Student: What surface does this antibody Fv cover on its target, a GGDEF domain-containing protein from Mitsuokella?

The target sequence is: MTRLANVKGLLFLLAQYLDEYRFGHRNFVAVFIRIRAIDRLLRRYGEEACNELLGCIADEIRRIVGPVGASGRFDRNQFLVFSQYTSQEEVRDLGQRLRTGIEAIHSFGQRSCTLFVEMHMAYPQDQSDFYEDIIAALLDRWKKKS

The starting Fv is: VH: QVQLQESGPGLVKPSETLSLTCTVSGFSIDSPFWHWVRQAPGKGLEWLGVIFLFDKATYNTPFTSRLTISVDTSKNQFSLKLSSVTAADTAVYYCARGLQAKKQHWGQGTLVTVSS VL: EIVLTQSPDFQSVTPKEKVTITCRASQSVRSVLHWYQQKPDQSPKLLIKYASTLESGIPSRFSGSGSGTDFTLTINSLEAEDAATYYCQQRLGLPPTFGQGTKLEIK

Tutor: It covers two helical stretches, roughly Val7 to Phe23 and Tyr131 to Lys143, the loop from Asp126 to Phe130, and strand residues Phe74 and Asp75. Acidic and hydrophobic side chains lie close together there. All structures and outcomes here are computed, and none comes from an assay.

H: and L: mark the binder's heavy and light chains, each numbered sequentially. Target residues have no prefix.

Student: What happens in the first round, L:valine 32 to phenylalanine?

Tutor: It is expected to enhance affinity and is kept. Valine only grazes Asp19 and Tyr131, whereas the ring rests against Ala15, Asp19 and Phe130, probably filling spare room.

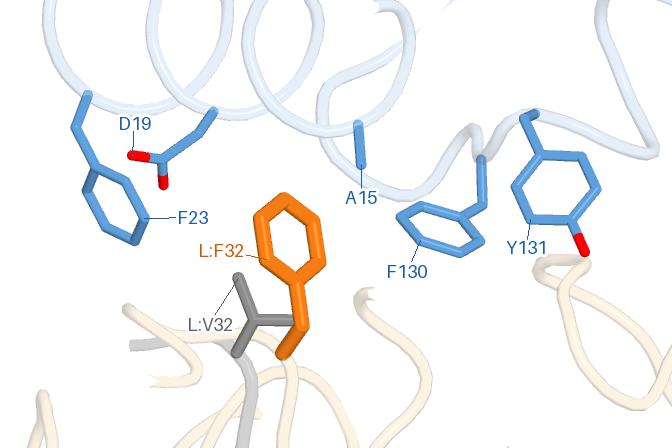
L:valine 32 to phenylalanine, with the old side chain gray, the new one orange, and target residues including Ala15, Asp19 and Phe130 blue. Each close-up shows one of several predicted models, with close polar atoms joined by dashes; the discussion ignores those that don't recur across predictions.

Student: And L:arginine 91 to lysine?

Tutor: This variant is predicted to bind better and becomes the best design so far. Both cations lie against Phe130, so their contacts leave the gain unexplained, although H:Ala101 now meets Glu132.

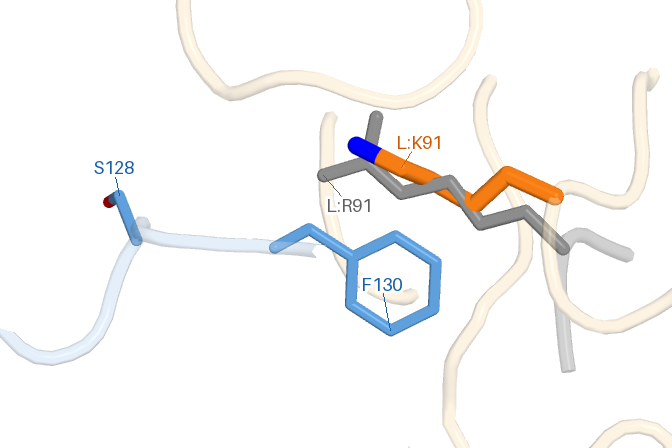
L:arginine 91 to lysine, beside Ser128 and Phe130.

Student: What about H:proline 32 to tyrosine?

Tutor: Predicted affinity is about the same, so proline stays. Proline touches Ala136 and Leu139, while tyrosine, despite its size, touches only Ala136.

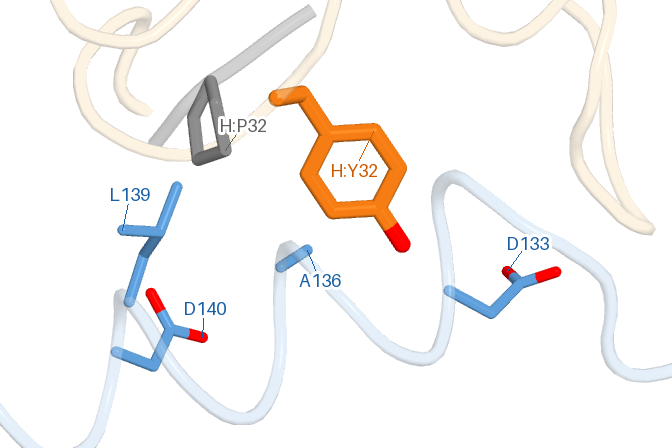
H:proline 32 to tyrosine, near Ala136 and Leu139.

Student: How does H:phenylalanine 54 to isoleucine fare?

Tutor: It is predicted to be tolerated, without benefit, and is not kept. The ring merely brushes Gln78 and isoleucine finds no lasting partner, so little seems at stake.

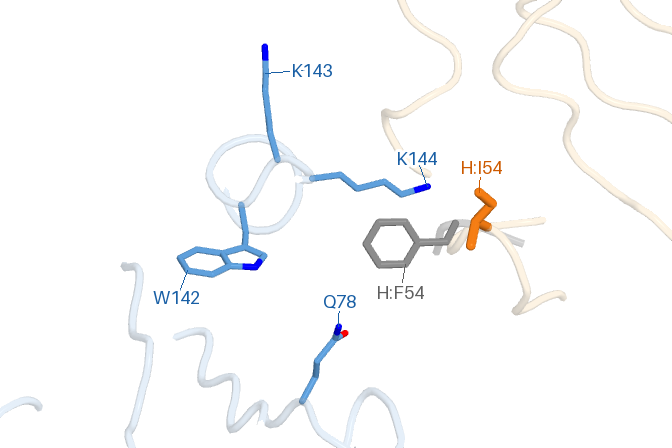
H:phenylalanine 54 to isoleucine, near Gln78 and Lys143.

Student: Suppose H:threonine 58 to isoleucine comes with H:glutamine 100 to glycine?

Tutor: The pair is predicted to be advantageous, and both carry forward. Isoleucine reaches Leu4, where threonine has no stable contact. Glycine gives up glutamine's packing on Phe130, Tyr131 and Glu132 but retains the backbone hydrogen bonds to Glu132, which need no side chain. Either change could supply the gain.

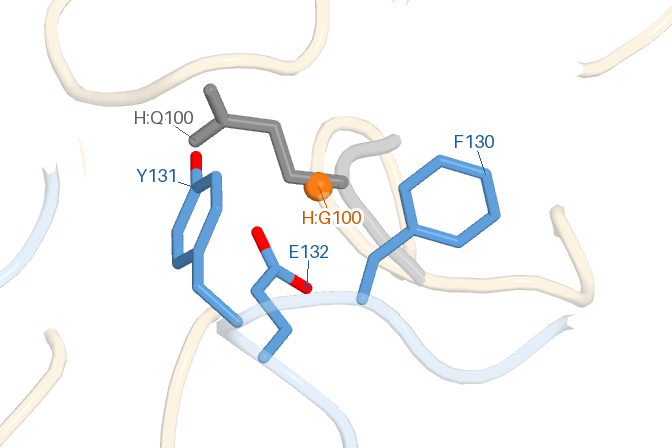
H:glutamine 100 to glycine, beside Phe130, Tyr131 and Glu132.

Student: What of H:proline 32 to alanine with L:lysine 91 to tyrosine?

Tutor: Together they are expected to reduce affinity and are dropped. Alanine loses Ala136 and Leu139. Tyrosine trades Phe130 for Tyr131 and Glu132, hydrogen bonding to the latter, but removes a positive charge near an acidic patch. Either loss may outweigh the new contacts.

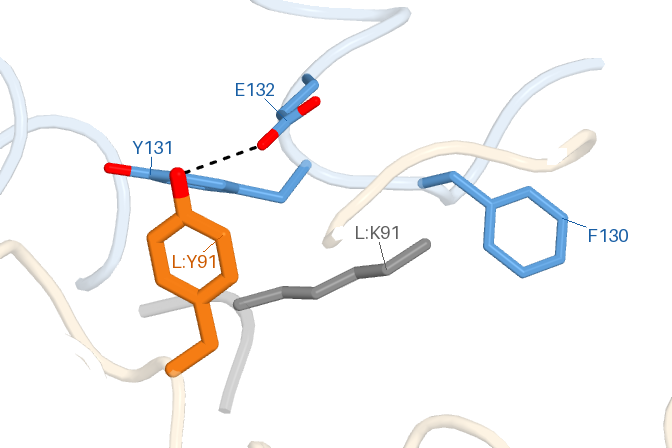
L:lysine 91 to tyrosine, with Phe130, Tyr131 and Glu132.

Student: And the framework change L:lysine 49 to arginine?

Tutor: That design is predicted to bind worse, so lysine remains. Both residues only skim Ser128, and the contacts offer no explanation.

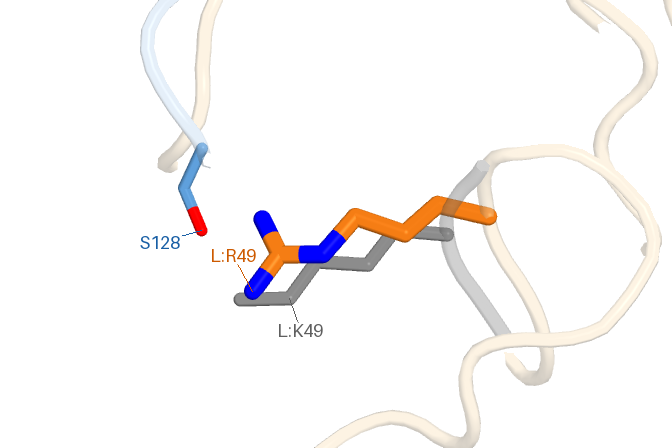
L:lysine 49 to arginine, near Ser128.

Student: How about H:serine 31 to histidine plus L:phenylalanine 32 to tryptophan?

Tutor: Affinity is expected to hold level, and neither is adopted. Tryptophan adds Leu18 to phenylalanine's contacts, while histidine forfeits serine's hydrogen bond to Asp140. The effects may cancel, or both may be small.

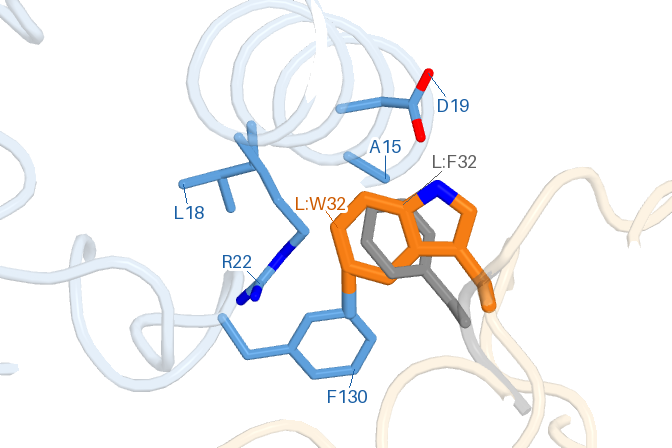
L:phenylalanine 32 to tryptophan, among Ala15, Leu18, Asp19 and Phe130.

Student: What follows from H:isoleucine 58 to valine, L:leucine 92 to asparagine and L:leucine 94 to valine?

Tutor: The set is predicted to be very damaging and is discarded. H:Val58 loses Leu4, polar L:Asn92 scarcely reaches leucine's partners Phe12 and Ala15, and L:Val94 keeps Leu11 but loses Tyr131. Thinner hydrophobic packing is the likely cause.

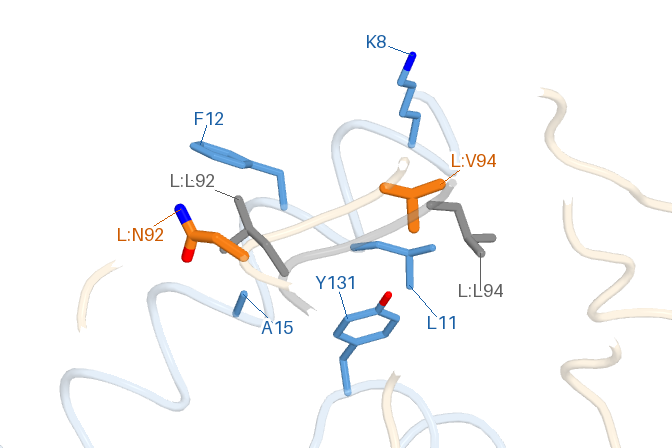
L:leucine 92 to asparagine and L:leucine 94 to valine, near Leu11, Phe12, Ala15 and Tyr131.

Student: And H:glycine 100 to asparagine, H:lysine 102 to arginine and L:proline 95 to alanine?

Tutor: This is predicted to bind worse than the best design so far, which stands. Asparagine adds packing from Phe130 to Glu132 and a hydrogen bond to Tyr131. Arginine keeps the salt bridge to Asp129 but loses the one to Asp126, along with packing on Ser128, Phe130 and Asp133. Neither L:Pro95 nor L:Ala95 steadily touches the target. Lysine may fit the acidic loop better, though this round cannot isolate that.

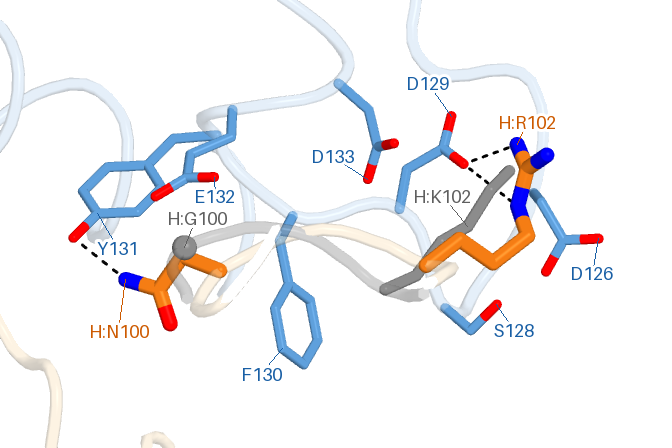
H:glycine 100 to asparagine and H:lysine 102 to arginine, near Asp126, Asp129, Tyr131 and Glu132.

Student: What if H:glycine 100 to asparagine accompanies L:glutamine 27 to aspartate and L:arginine 30 to glutamate?

Tutor: They are expected to reduce affinity sharply, and none is kept. Asparagine makes the same additions as before, and aspartate loses a faint touch on Phe12. L:Arg30 lies along Gln16 and forms a salt bridge with Asp19, whereas glutamate puts a negative charge beside that acid, suggesting repulsion.

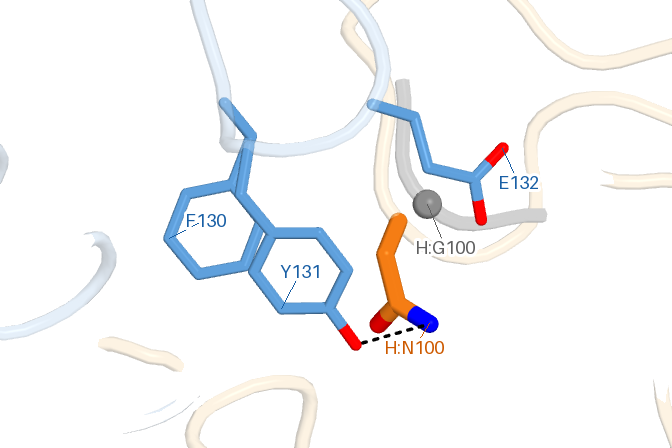
H:glycine 100 to asparagine, beside Phe130, Tyr131 and Glu132.

Student: How do H:proline 32 to tyrosine, L:phenylalanine 32 to leucine and L:lysine 91 to arginine fare together?

Tutor: They are expected to enhance affinity, giving a new best design so far. Tyrosine leaves Leu139 but covers Glu132, Asp133 and Ala136, hydrogen bonding to Asp133. Leucine retains Asp19 and Phe130 without Ala15. Arginine keeps Phe130 and adds a hydrogen bond to Tyr131 and a salt bridge with Glu132.

In earlier rounds this tyrosine alone is neutral and lysine outranks arginine, so their value apparently depends on the surrounding residues.

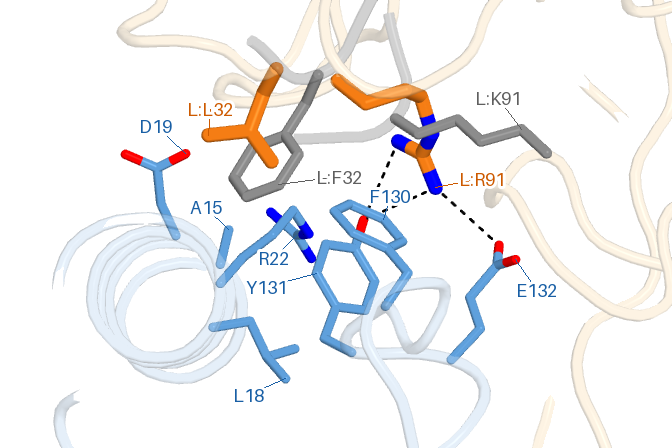
L:phenylalanine 32 to leucine and L:lysine 91 to arginine, with Asp19, Phe130, Tyr131 and Glu132.

Student: What about H:tyrosine 32 to tryptophan?

Tutor: It is predicted to be damaging, so tyrosine stays. Tryptophan still meets Asp133 and Ala136 but loses the Glu132 packing and the Asp133 hydrogen bond, which suggests that tyrosine's hydroxyl matters more than added bulk.

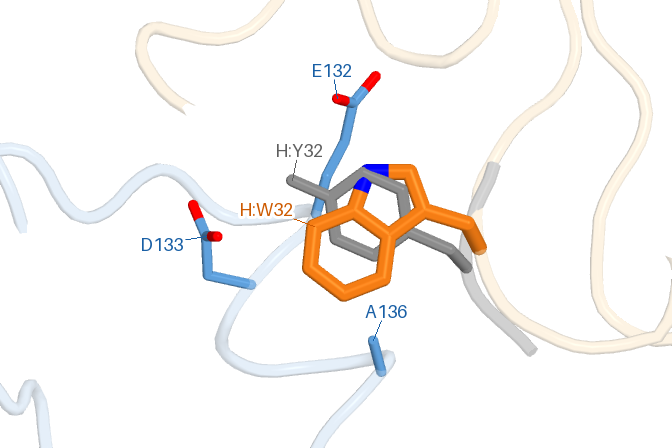
H:tyrosine 32 to tryptophan, beside Glu132, Asp133 and Ala136.

Student: And H:leucine 53 to valine?

Tutor: The change is predicted to be tolerated but brings no gain, and leucine remains. The shorter side chain holds Leu139 and lets go of Phe74, perhaps cheaply because other binder residues also cover that ring.

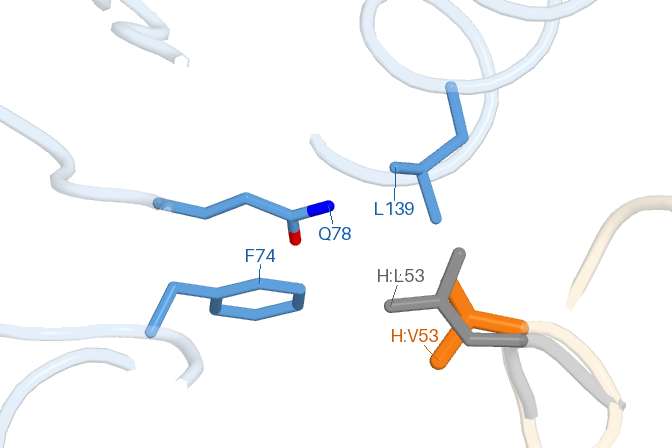
H:leucine 53 to valine, near Phe74 and Leu139.

Student: What comes of H:glycine 100 to glutamate with L:tyrosine 50 to arginine?

Tutor: This variant is predicted to bind far worse and is set aside. Tyrosine hydrogen bonds to Arg22 and the backbone of Ser128 and Asp129. Arginine lies against Arg22 and Phe130 but loses those bonds and brings like charges together. Glutamate keeps the backbone bond to Glu132 and adds packing there and on Tyr131, yet places acid beside acid. Either mismatch could contribute.

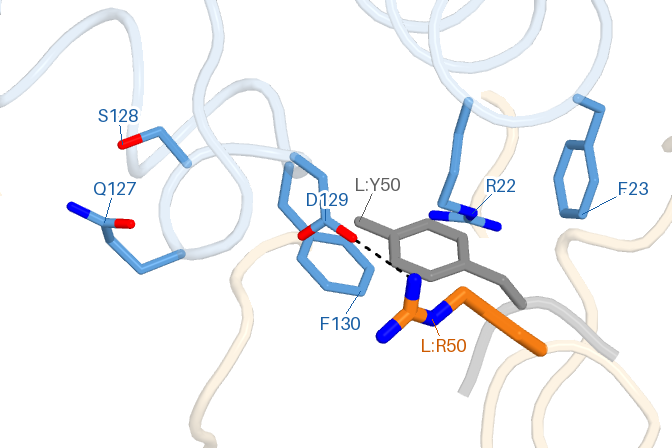
L:tyrosine 50 to arginine, with Arg22, Ser128, Asp129 and Phe130.

Student: And H:glycine 98 to isoleucine, L:tyrosine 50 to phenylalanine and L:leucine 92 to glutamate?

Tutor: These are expected to reduce affinity greatly and are not kept. The complex cannot be placed reliably, so only the old contacts offer clues. Phenylalanine lacks tyrosine's hydrogen-bonding hydroxyl, glutamate replaces a hydrophobic partner of Phe12, and isoleucine might crowd the spot where glycine approaches Glu132.

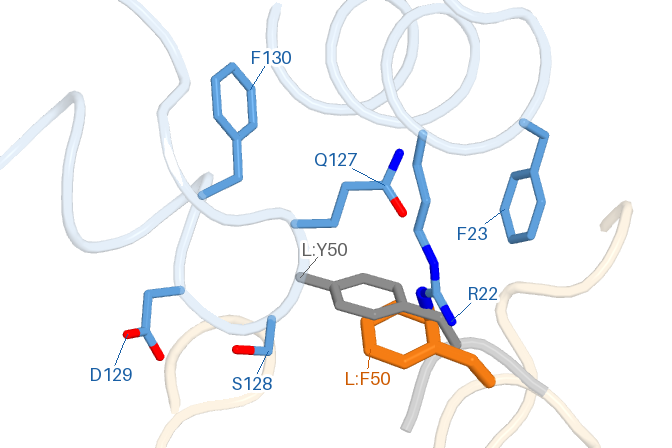
L:tyrosine 50 to phenylalanine, with Arg22, Ser128 and Asp129.

Student: Which design is best overall?

Tutor: The one from round twelve, which is predicted to bind far better than the start, with a confidently modelled interface. It differs by H:Tyr32, H:Ile58, H:Gly100 and L:Leu32, while L:Arg91 matches the start again.

Its sequence is: VH: QVQLQESGPGLVKPSETLSLTCTVSGFSIDSYFWHWVRQAPGKGLEWLGVIFLFDKAIYNTPFTSRLTISVDTSKNQFSLKLSSVTAADTAVYYCARGLGAKKQHWGQGTLVTVSS VL: EIVLTQSPDFQSVTPKEKVTITCRASQSVRSLLHWYQQKPDQSPKLLIKYASTLESGIPSRFSGSGSGTDFTLTINSLEAEDAATYYCQQRLGLPPTFGQGTKLEIK

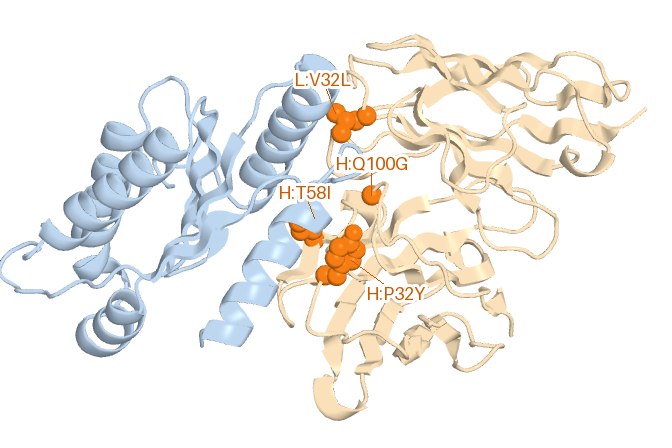
The whole final complex, with the target pale blue, the binder pale orange, and side chains that differ from the start as orange spheres.

Student: What does this target want from a binder?

Tutor: The predictions favor cations and hydrogen-bond donors facing its acids. Glu132 is central, held by H:His35, L:Arg91 and the backbone of H:Leu99 and H:Gly100. Around it, H:Lys102 pairs with Asp126 and Asp129, L:Arg30 with Asp19 and Glu20, and H:Lys56 with Asp75.

They also favor rings with a hydroxyl at L:Tyr50 and, in the final setting, H:Tyr32. Hydrophobic packing comes from H:Phe33, H:Phe52, H:Ile58, L:Leu92 and L:Leu94, with something larger than valine at L:32, while H:53 and H:54 tolerate the smaller hydrophobic residues tried.

They disfavor tryptophan at H:32 and arginine at L:49. Judging from combined changes, they also argue against like charges beside Asp19 or Arg22, and against shorter or polar replacements for the leucines facing the helix around Leu11 and Phe12.